Scientist: The target is a CD-NTase associated protein 4-like DNA endonuclease domain-containing protein from Cytophaga hutchinsonii, possibly just one domain of it. Its sequence is: MYKLFYNVYNILGMGGNAGIRGYLIQTIICVLDTFETDNLWRSVTLEPLDESEKVDIRWKYVDDAVKLCQVKSSENIIRHSAAKKWCEELETHSPNASEYELIVIGNVDEKLSTAKDIGNVKIGEIKPLNVQVLIDQASTKIDKYYENKNKPRISSQVRELIVKALTLEFGTSSSLEKKYLGRILTQNF

The starting design, a minibinder of 67 residues, is: SFYDKLSDEQKEVLSLMDPEDREEVIKVLEKNPSKDPDELRKQLIKVTKKQGSPFIIKVIIELFLGG

Folding the sequences together gives this model.
Amino acid sequence: MYKLFYNVYNILGMGGNAGIRGYLIQTIICVLDTFETDNLWRSVTLEPLDESEKVDIRWKYVDDAVKLCQVKSSENIIRHSAAKKWCEELETHSPNASEYELIVIGNVDEKLSTAKDIGNVKIGEIKPLNVQVLIDQASTKIDKYYENKNKPRISSQVRELIVKALTLEFGTSSSLEKKYLGRILTQNF
Amino acid sequence: SFYDKLSDEQKEVLSLMDPEDREEVIKVLEKNPSKDPDELRKQLIKVTKKQGSPFIIKVIIELFLGG
Repeated sequence: MYKLFYNVYNILGMGGNAGIRGYLIQTIICVLDTFETDNLWRSVTLEPLDESEKVDIRWKYVDDAVKLCQVKSSENIIRHSAAKKWCEELETHSPNASEYELIVIGNVDEKLSTAKDIGNVKIGEIKPLNVQVLIDQASTKIDKYYENKNKPRISSQVRELIVKALTLEFGTSSSLEKKYLGRILTQNF
Repeated sequence: SFYDKLSDEQKEVLSLMDPEDREEVIKVLEKNPSKDPDELRKQLIKVTKKQGSPFIIKVIIELFLGG
């Protein structure tokens, strides 16, 4: 286990590999999504304590809009019927959000693979159940993030270390503000 | 010079720091830094002022001590 990710493992204190992987995946998904160039987010929170237990991620936007996300990962095929149940539970338990999203990690059935939404819940792009692939995707997005900030090009090795360090930082604090992201990555305000 | 002997990756990480904090970090790294990651982190944080420097220092530790 690499040093940066060892601390995440210990902090979770979770039994079983699936629980630890699930939380790690949620954290990496948040990190990956913080690099969206057209995203007007202000803050993001993992496992928000003041929301339903069905909410894995909360995004707050500059206009005070709120998006609530649930993340589901599985080594087994994920069926549309399971996703429908999860989408219904998310909306029912948190009825006042501006937007809802279900993020699905793994293999899905044909009906789910083409679904753009279920009710009022958007179905995110289906992502692979592979932590390293998710880290690589975030590494690619951080390259564009630095380009947009007029910072020097960064090698893939350094980008991966930054992604891992950011994942550890966010996983331990459980929240991230966009202004803070700028401070830690570019030291500009 | 010490700086000229650094790897490209080491130079890249240092370039992400504020220039004043970067200068102080280079001084520590040149002058007999601790080989213990936690002590080196403390040494580097002690000489930096910018709120983002502790994050960049995490990456520096991985590159300079080899994990």

Where does it sit on the target?

Colleague: Every structure and binding outcome here is a computed prediction, with no assay behind it. Binder helix 4 lies on a largely hydrophobic helical surface. Its Phe55 meets target Ile162, Ala165, Leu166, Ile184 and Leu185, while its Val59, Glu62 and Leu63 gather around target Leu161. Binder helix 1 covers target Tyr146, Ile154, Ser155, Gln157 and Val158, and polar contacts reach target Glu169, Arg183 and Gln187.

Scientist: What does Glu9Ile do in the binder's helix 1?

Colleague: It is disfavored by the calculation. Glu9 rests against target Gln157 and Val158, whereas the variant cannot be placed reliably. A branched, nonpolar side chain may suit this partly polar spot poorly.

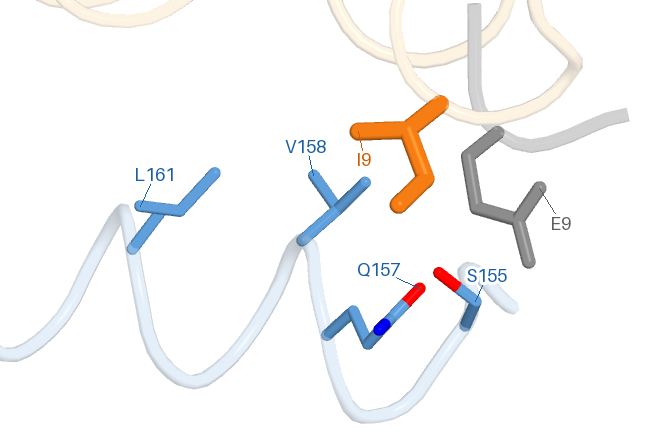
Glu9Ile is shown with the old side chain gray, the new one orange, and target Ser155, Gln157, Val158 and Leu161 blue. Throughout, dashed lines are the polar contacts of just the one model drawn; the text counts only contacts that most of the models share.

Scientist: And Leu63Tyr, in helix 4?

Colleague: The calculation strongly disfavors it. Leu63 lies against target Leu161, and with tyrosine no dependable arrangement emerges. The ring may be too bulky there.

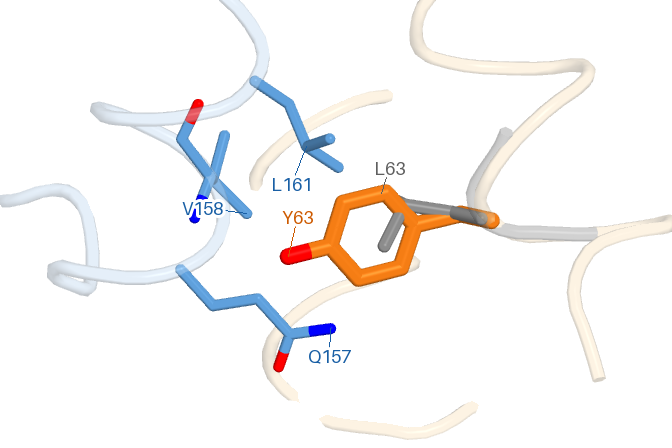
Leu63Tyr is overlaid on the earlier pose, beside target Gln157, Val158 and Leu161.

Scientist: How does Gly52Ala fare?

Colleague: It is heavily disfavored. Gly52, at the start of helix 4, only grazes target Arg183, Ile184 and Gln187, and alanine leaves the binder's position uncertain. Perhaps a methyl group crowds the site, or the backbone needs glycine's freedom.

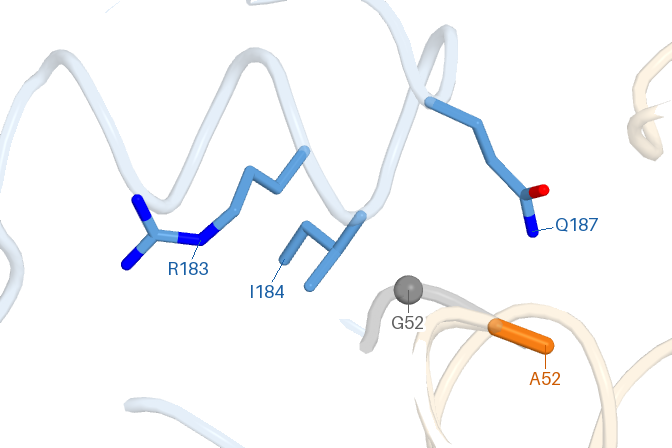
Gly52Ala is overlaid on the earlier pose, near target Arg183, Ile184 and Gln187.

Scientist: What about Val13Leu, in helix 1?

Colleague: This variant is strongly disfavored too. Val13 has no consistent target contact, yet with leucine the complex becomes doubtful. The contacts don't explain why.

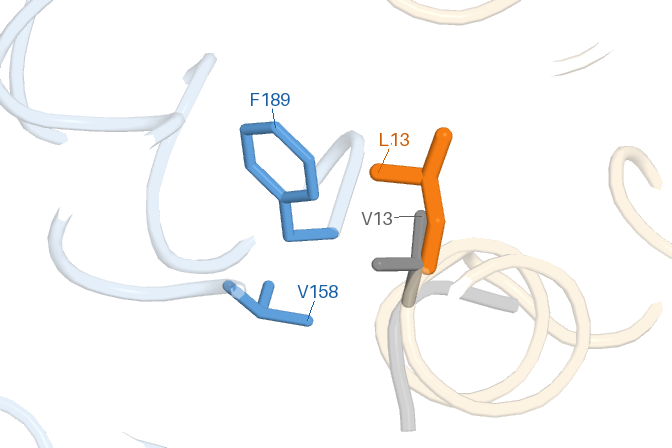
Val13Leu appears with target Val158 and Phe189.

Scientist: What happens with Leu63Phe?

Colleague: The calculation disfavors it. Leucine's contact with target Leu161 again gives way to an uncertain placement. Phenylalanine lacks tyrosine's hydroxyl, so the ring itself seems part of the problem.

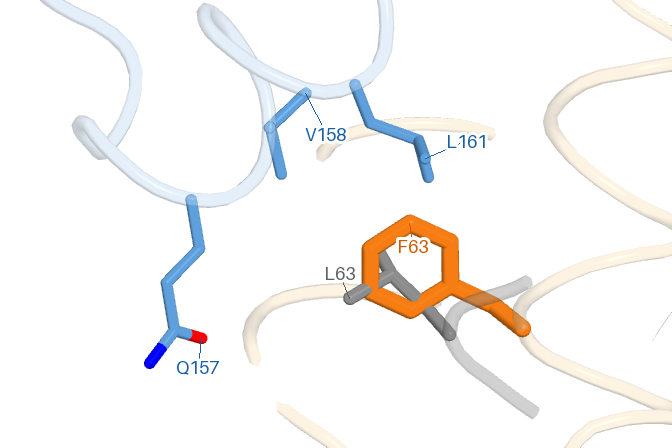
Leu63Phe is drawn beside target Gln157, Val158 and Leu161.

Scientist: And Ile56Leu, in helix 4?

Colleague: It is favored by the calculation and becomes the working design. Ile56 only brushes target Ile184 and Gln187, while leucine settles against Gln187. Moving the branch away from the backbone may improve the fit, and leucine generally suits helices better.

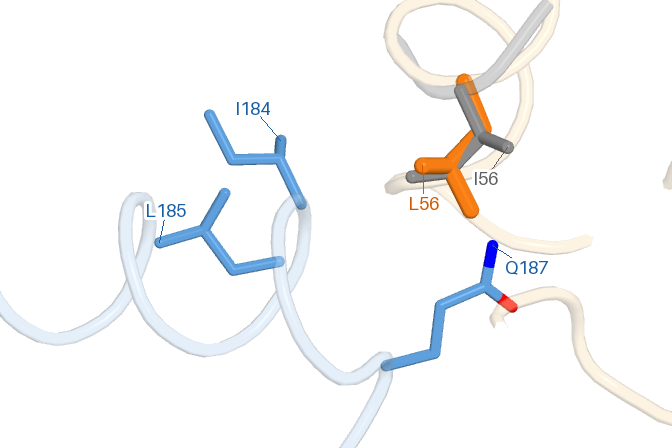
Ile56Leu is shown with target Ile184, Leu185 and Gln187.

Scientist: What does Lys58Leu do in that same helix?

Colleague: The calculation is essentially indifferent, so lysine stays. Its salt bridge to target Glu169 disappears, and leucine finds no lasting contact. The bridge appears dispensable in this design.

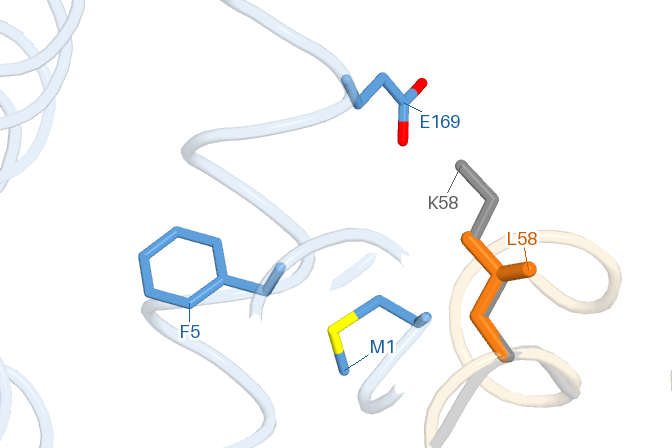
Lys58Leu appears with target Met1, Phe5 and Glu169.

Scientist: How about Glu9Asp?

Colleague: That is sharply disfavored. Glutamate lies along target Gln157 and Val158, but aspartate yields no trustworthy placement despite having the same charge. Taken with isoleucine, this suggests that glutamate's reach matters.

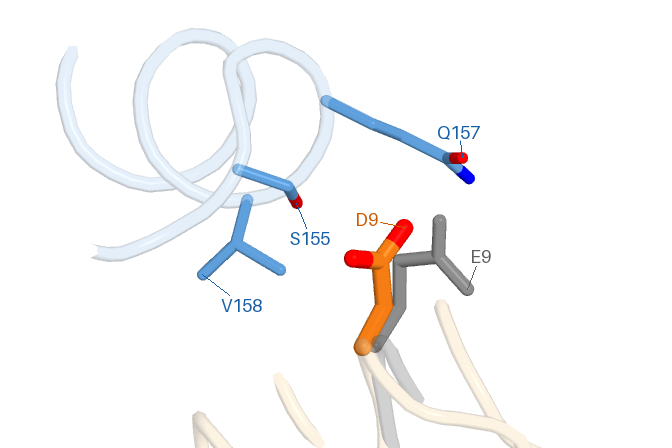
Glu9Asp is overlaid on the earlier pose, beside target Ser155, Gln157 and Val158.

Scientist: And Leu65Lys, near the end of helix 4?

Colleague: The calculation strongly favors it, and it joins Ile56Leu in the working design. Neither side chain touches the target consistently. Elsewhere, binder Val13 now meets target Val158, and the backbones of binder Ser15 and Leu16 hydrogen-bond to target Asn188. Binder Leu16 and Leu56 lose their packing against target Tyr146 and Gln187, respectively. The benefit looks indirect, perhaps because lysine suits an exposed position and lets the binder settle differently.

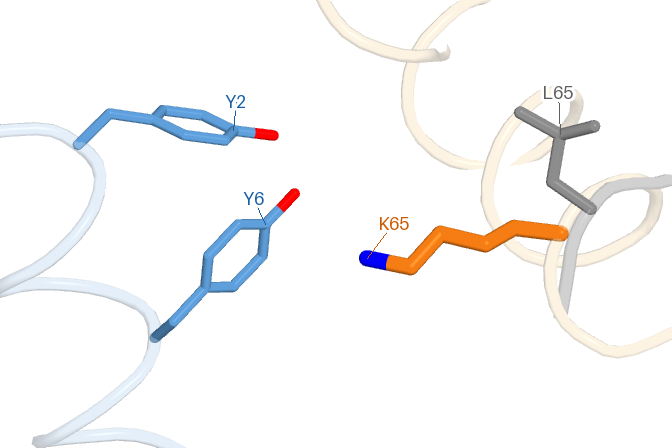
Leu65Lys is drawn with target Tyr2 and Tyr6.

Scientist: What comes of Phe55Ile?

Colleague: It is strongly disfavored. Isoleucine keeps phenylalanine's contacts with target Ile162, Ala165, Leu166 and Ile184 and adds Glu169, but the binder shifts. Its Leu16 moves onto target Tyr146 and Ile154, and its Lys58 onto target Ala165. The bonds to target Asn188 vanish, as does binder Val13's contact. Phenylalanine's shape may set how the whole binder sits.

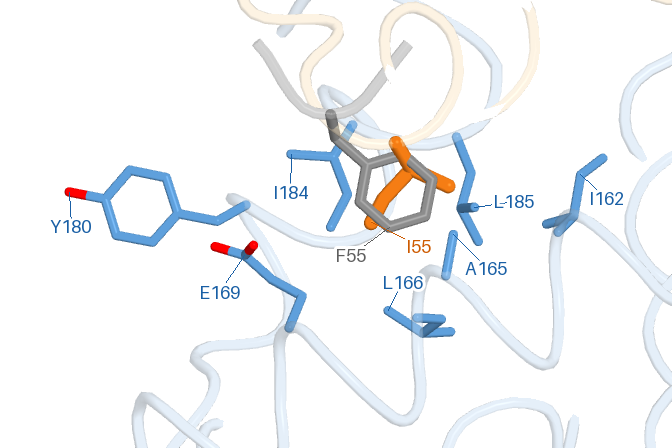
Phe55Ile is shown among target residues including Ile162, Ala165, Leu166, Glu169 and Ile184.

Scientist: What does Lys58Leu do in the current working design?

Colleague: This time the calculation disfavors it heavily. In place of a complex with a salt bridge to target Glu169, there is no reliable arrangement. Only Leu65Lys separates the two backgrounds, so an edit's effect can depend on another position.

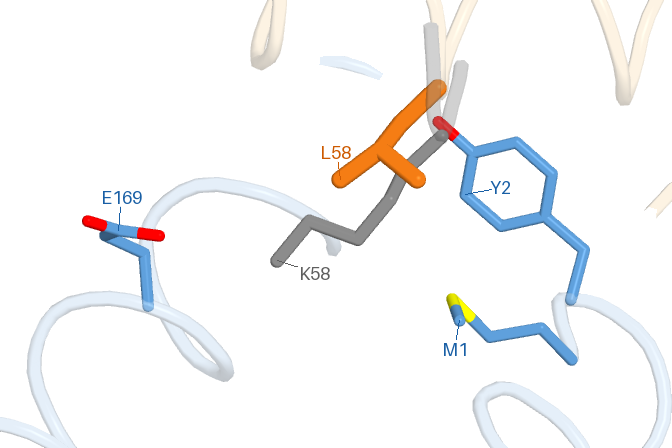
Lys58Leu appears with target Met1, Tyr2 and Glu169.

Scientist: And Ser15Asn, in helix 1?

Colleague: It is favored and carried forward. Either residue bonds to target Asn188 through its backbone, and binder Glu62 gains a contact with target Tyr2. Asparagine's side chain has no evident target partner, so the effect is probably indirect.

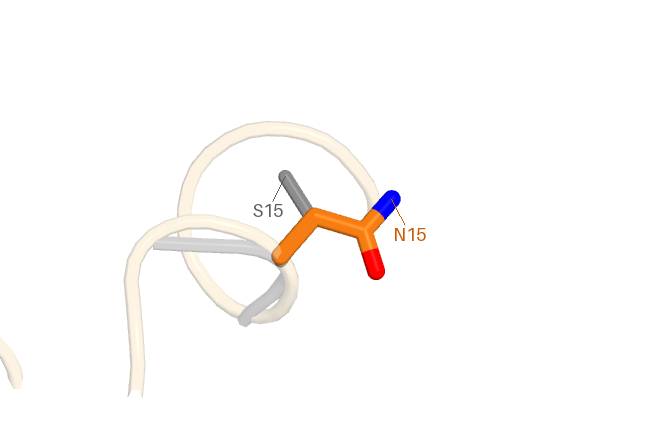
Ser15Asn is shown with no target residue near enough to draw.

Scientist: How does Leu63Trp fare?

Colleague: The calculation disfavors it by a wide margin. Leucine sits against target Leu161, while tryptophan leaves the docking unresolved. Every aromatic tried here loses, suggesting limited room.

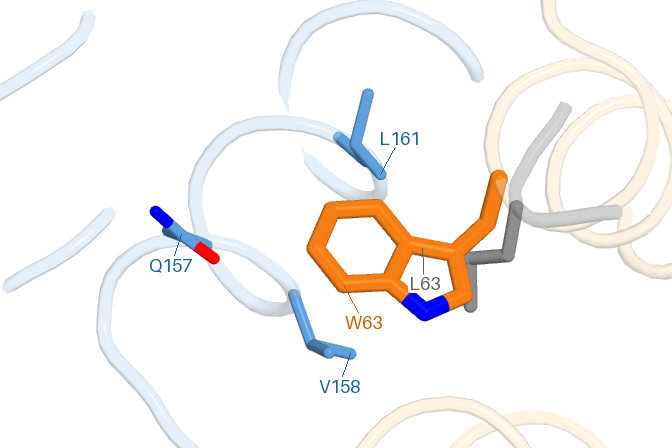
Leu63Trp is drawn beside target Gln157, Val158 and Leu161.

Scientist: What about Phe55Trp?

Colleague: It is strongly disfavored. The binder moves, and residue 55 leaves the patch around target Ile162 for Tyr23, Thr27, Leu46, Glu47 and Gly171, hydrogen-bonding to Tyr23's backbone. Binder Val13's contact and the bonds to target Asn188 are lost. The larger ring probably cannot fit the original patch.

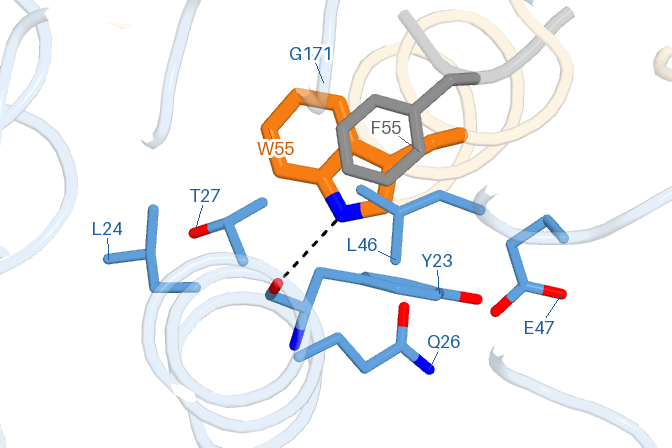
Phe55Trp is shown with the old binder overlaid on the new pose, near target Tyr23, Thr27, Leu46, Glu47 and Gly171.

Scientist: And Arg22Tyr, in helix 2?

Colleague: The calculation sharply disfavors this variant. Arg22 only skims target Asn188, yet tyrosine makes the placement unreliable. So faint a contact offers little explanation.

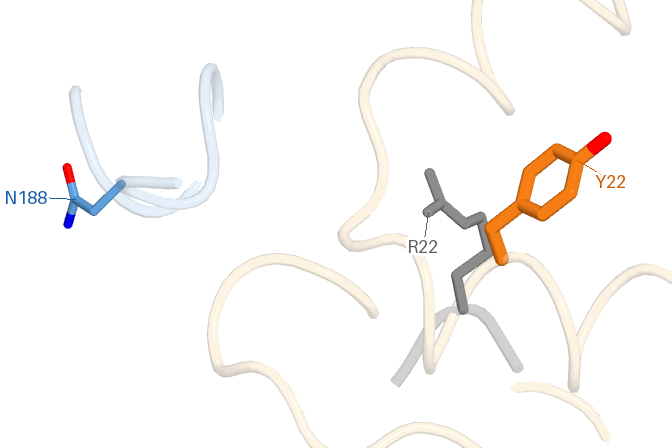
Arg22Tyr appears with target Asn188.

Scientist: What does Leu56Phe do?

Colleague: It is heavily disfavored. Leu56 now touches target Ile184 and Gln187 only lightly, whereas phenylalanine presses against both and Leu185. Binder Phe55 also gains target Leu185, and binder Leu16 gains target Tyr146 and Ile154. However, the bonds to target Asn188 and the contact with target Tyr2 disappear. The added bulk seems to buy packing at the expense of more useful interactions.

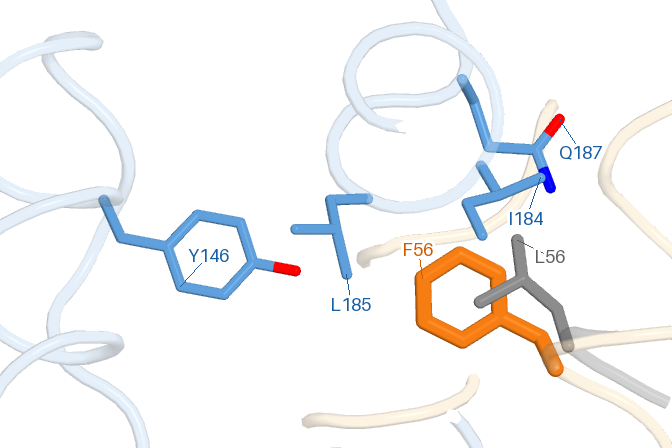
Leu56Phe is drawn with target Tyr146, Ile184, Leu185 and Gln187.

Scientist: How about Phe55Asn?

Colleague: The calculation strongly disfavors it. Phenylalanine covers target Ile162, Ala165, Leu166 and Ile184, and asparagine gives no convincing complex. A small polar amide is presumably a poor match for that hydrophobic surface.

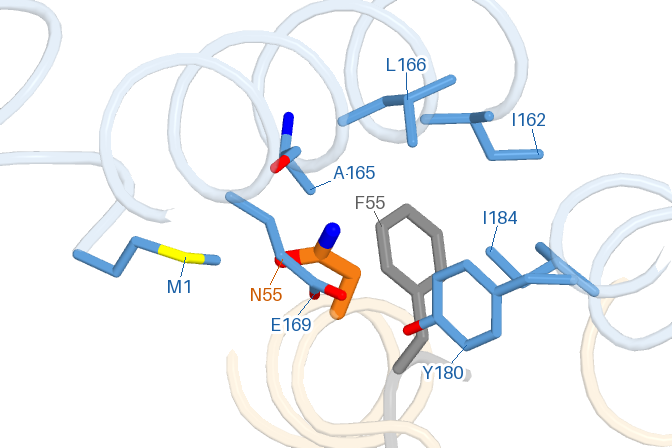
Phe55Asn is overlaid on the earlier pose, near target Ile162, Ala165, Leu166 and Ile184.

Scientist: And Glu62Leu, in helix 4?

Colleague: That is disfavored by a large margin. Glutamate lies against target Tyr2 and Leu161, while leucine keeps Leu161 and trades Tyr2 for Phe5. Binder Leu16 and Leu56 regain target Tyr146 and Gln187, respectively, but binder Val59 loses target Leu161. Leucine may draw helix 4 into a poorer fit.

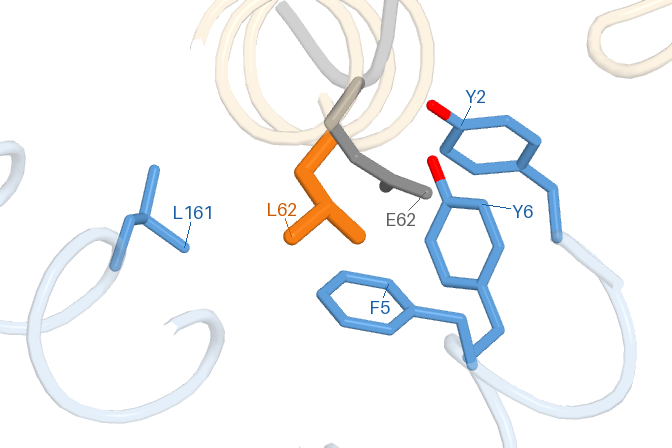
Glu62Leu appears with target Tyr2, Phe5, Tyr6 and Leu161.

Scientist: Which design comes out best overall?

Colleague: Ile56Leu + Leu65Lys + Ser15Asn is strongly favored over the start, and its interface is predicted with confidence. Its sequence is: SFYDKLSDEQKEVLNLMDPEDREEVIKVLEKNPSKDPDELRKQLIKVTKKQGSPFLIKVIIELFKGG

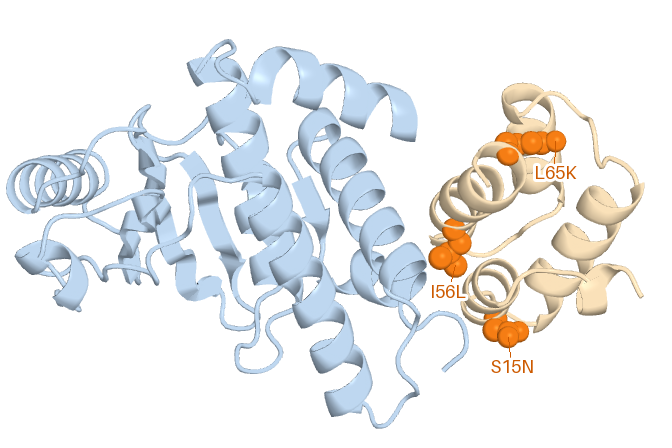
The whole final complex shows the target pale blue, the binder pale orange, and the side chains changed by Ile56Leu + Leu65Lys + Ser15Asn as orange spheres.

Scientist: So what does this target want from a binder?

Colleague: The predictions favor closely sized hydrophobic side chains on binder helix 4: Phe55 on the patch around target Ile162, Val59 and Leu63 against target Leu161, and leucine at 56. Around them, they favor long charged side chains, with binder Glu9 along target Gln157 and Val158, Glu62 by target Tyr2 and Leu161, and Lys58 paired with target Glu169, at least once Lys65 is present. Binder Lys65 and Asn15 seem to help indirectly.

The favored arrangement also has hydrogen bonds from binder Glu12 to target Ser155, Gln51 to target Arg183, Asp18 and Ser53 to target Gln187, and the backbone at 15 and 16 to target Asn188.

In the binder, the predictions argue against aromatics at 56 or 63, shorter side chains at 9, and replacing Phe55, as well as Gly52Ala, Val13Leu, Arg22Tyr and Glu62Leu. They favor preserving the overall fit over adding hydrophobic contact that disturbs it.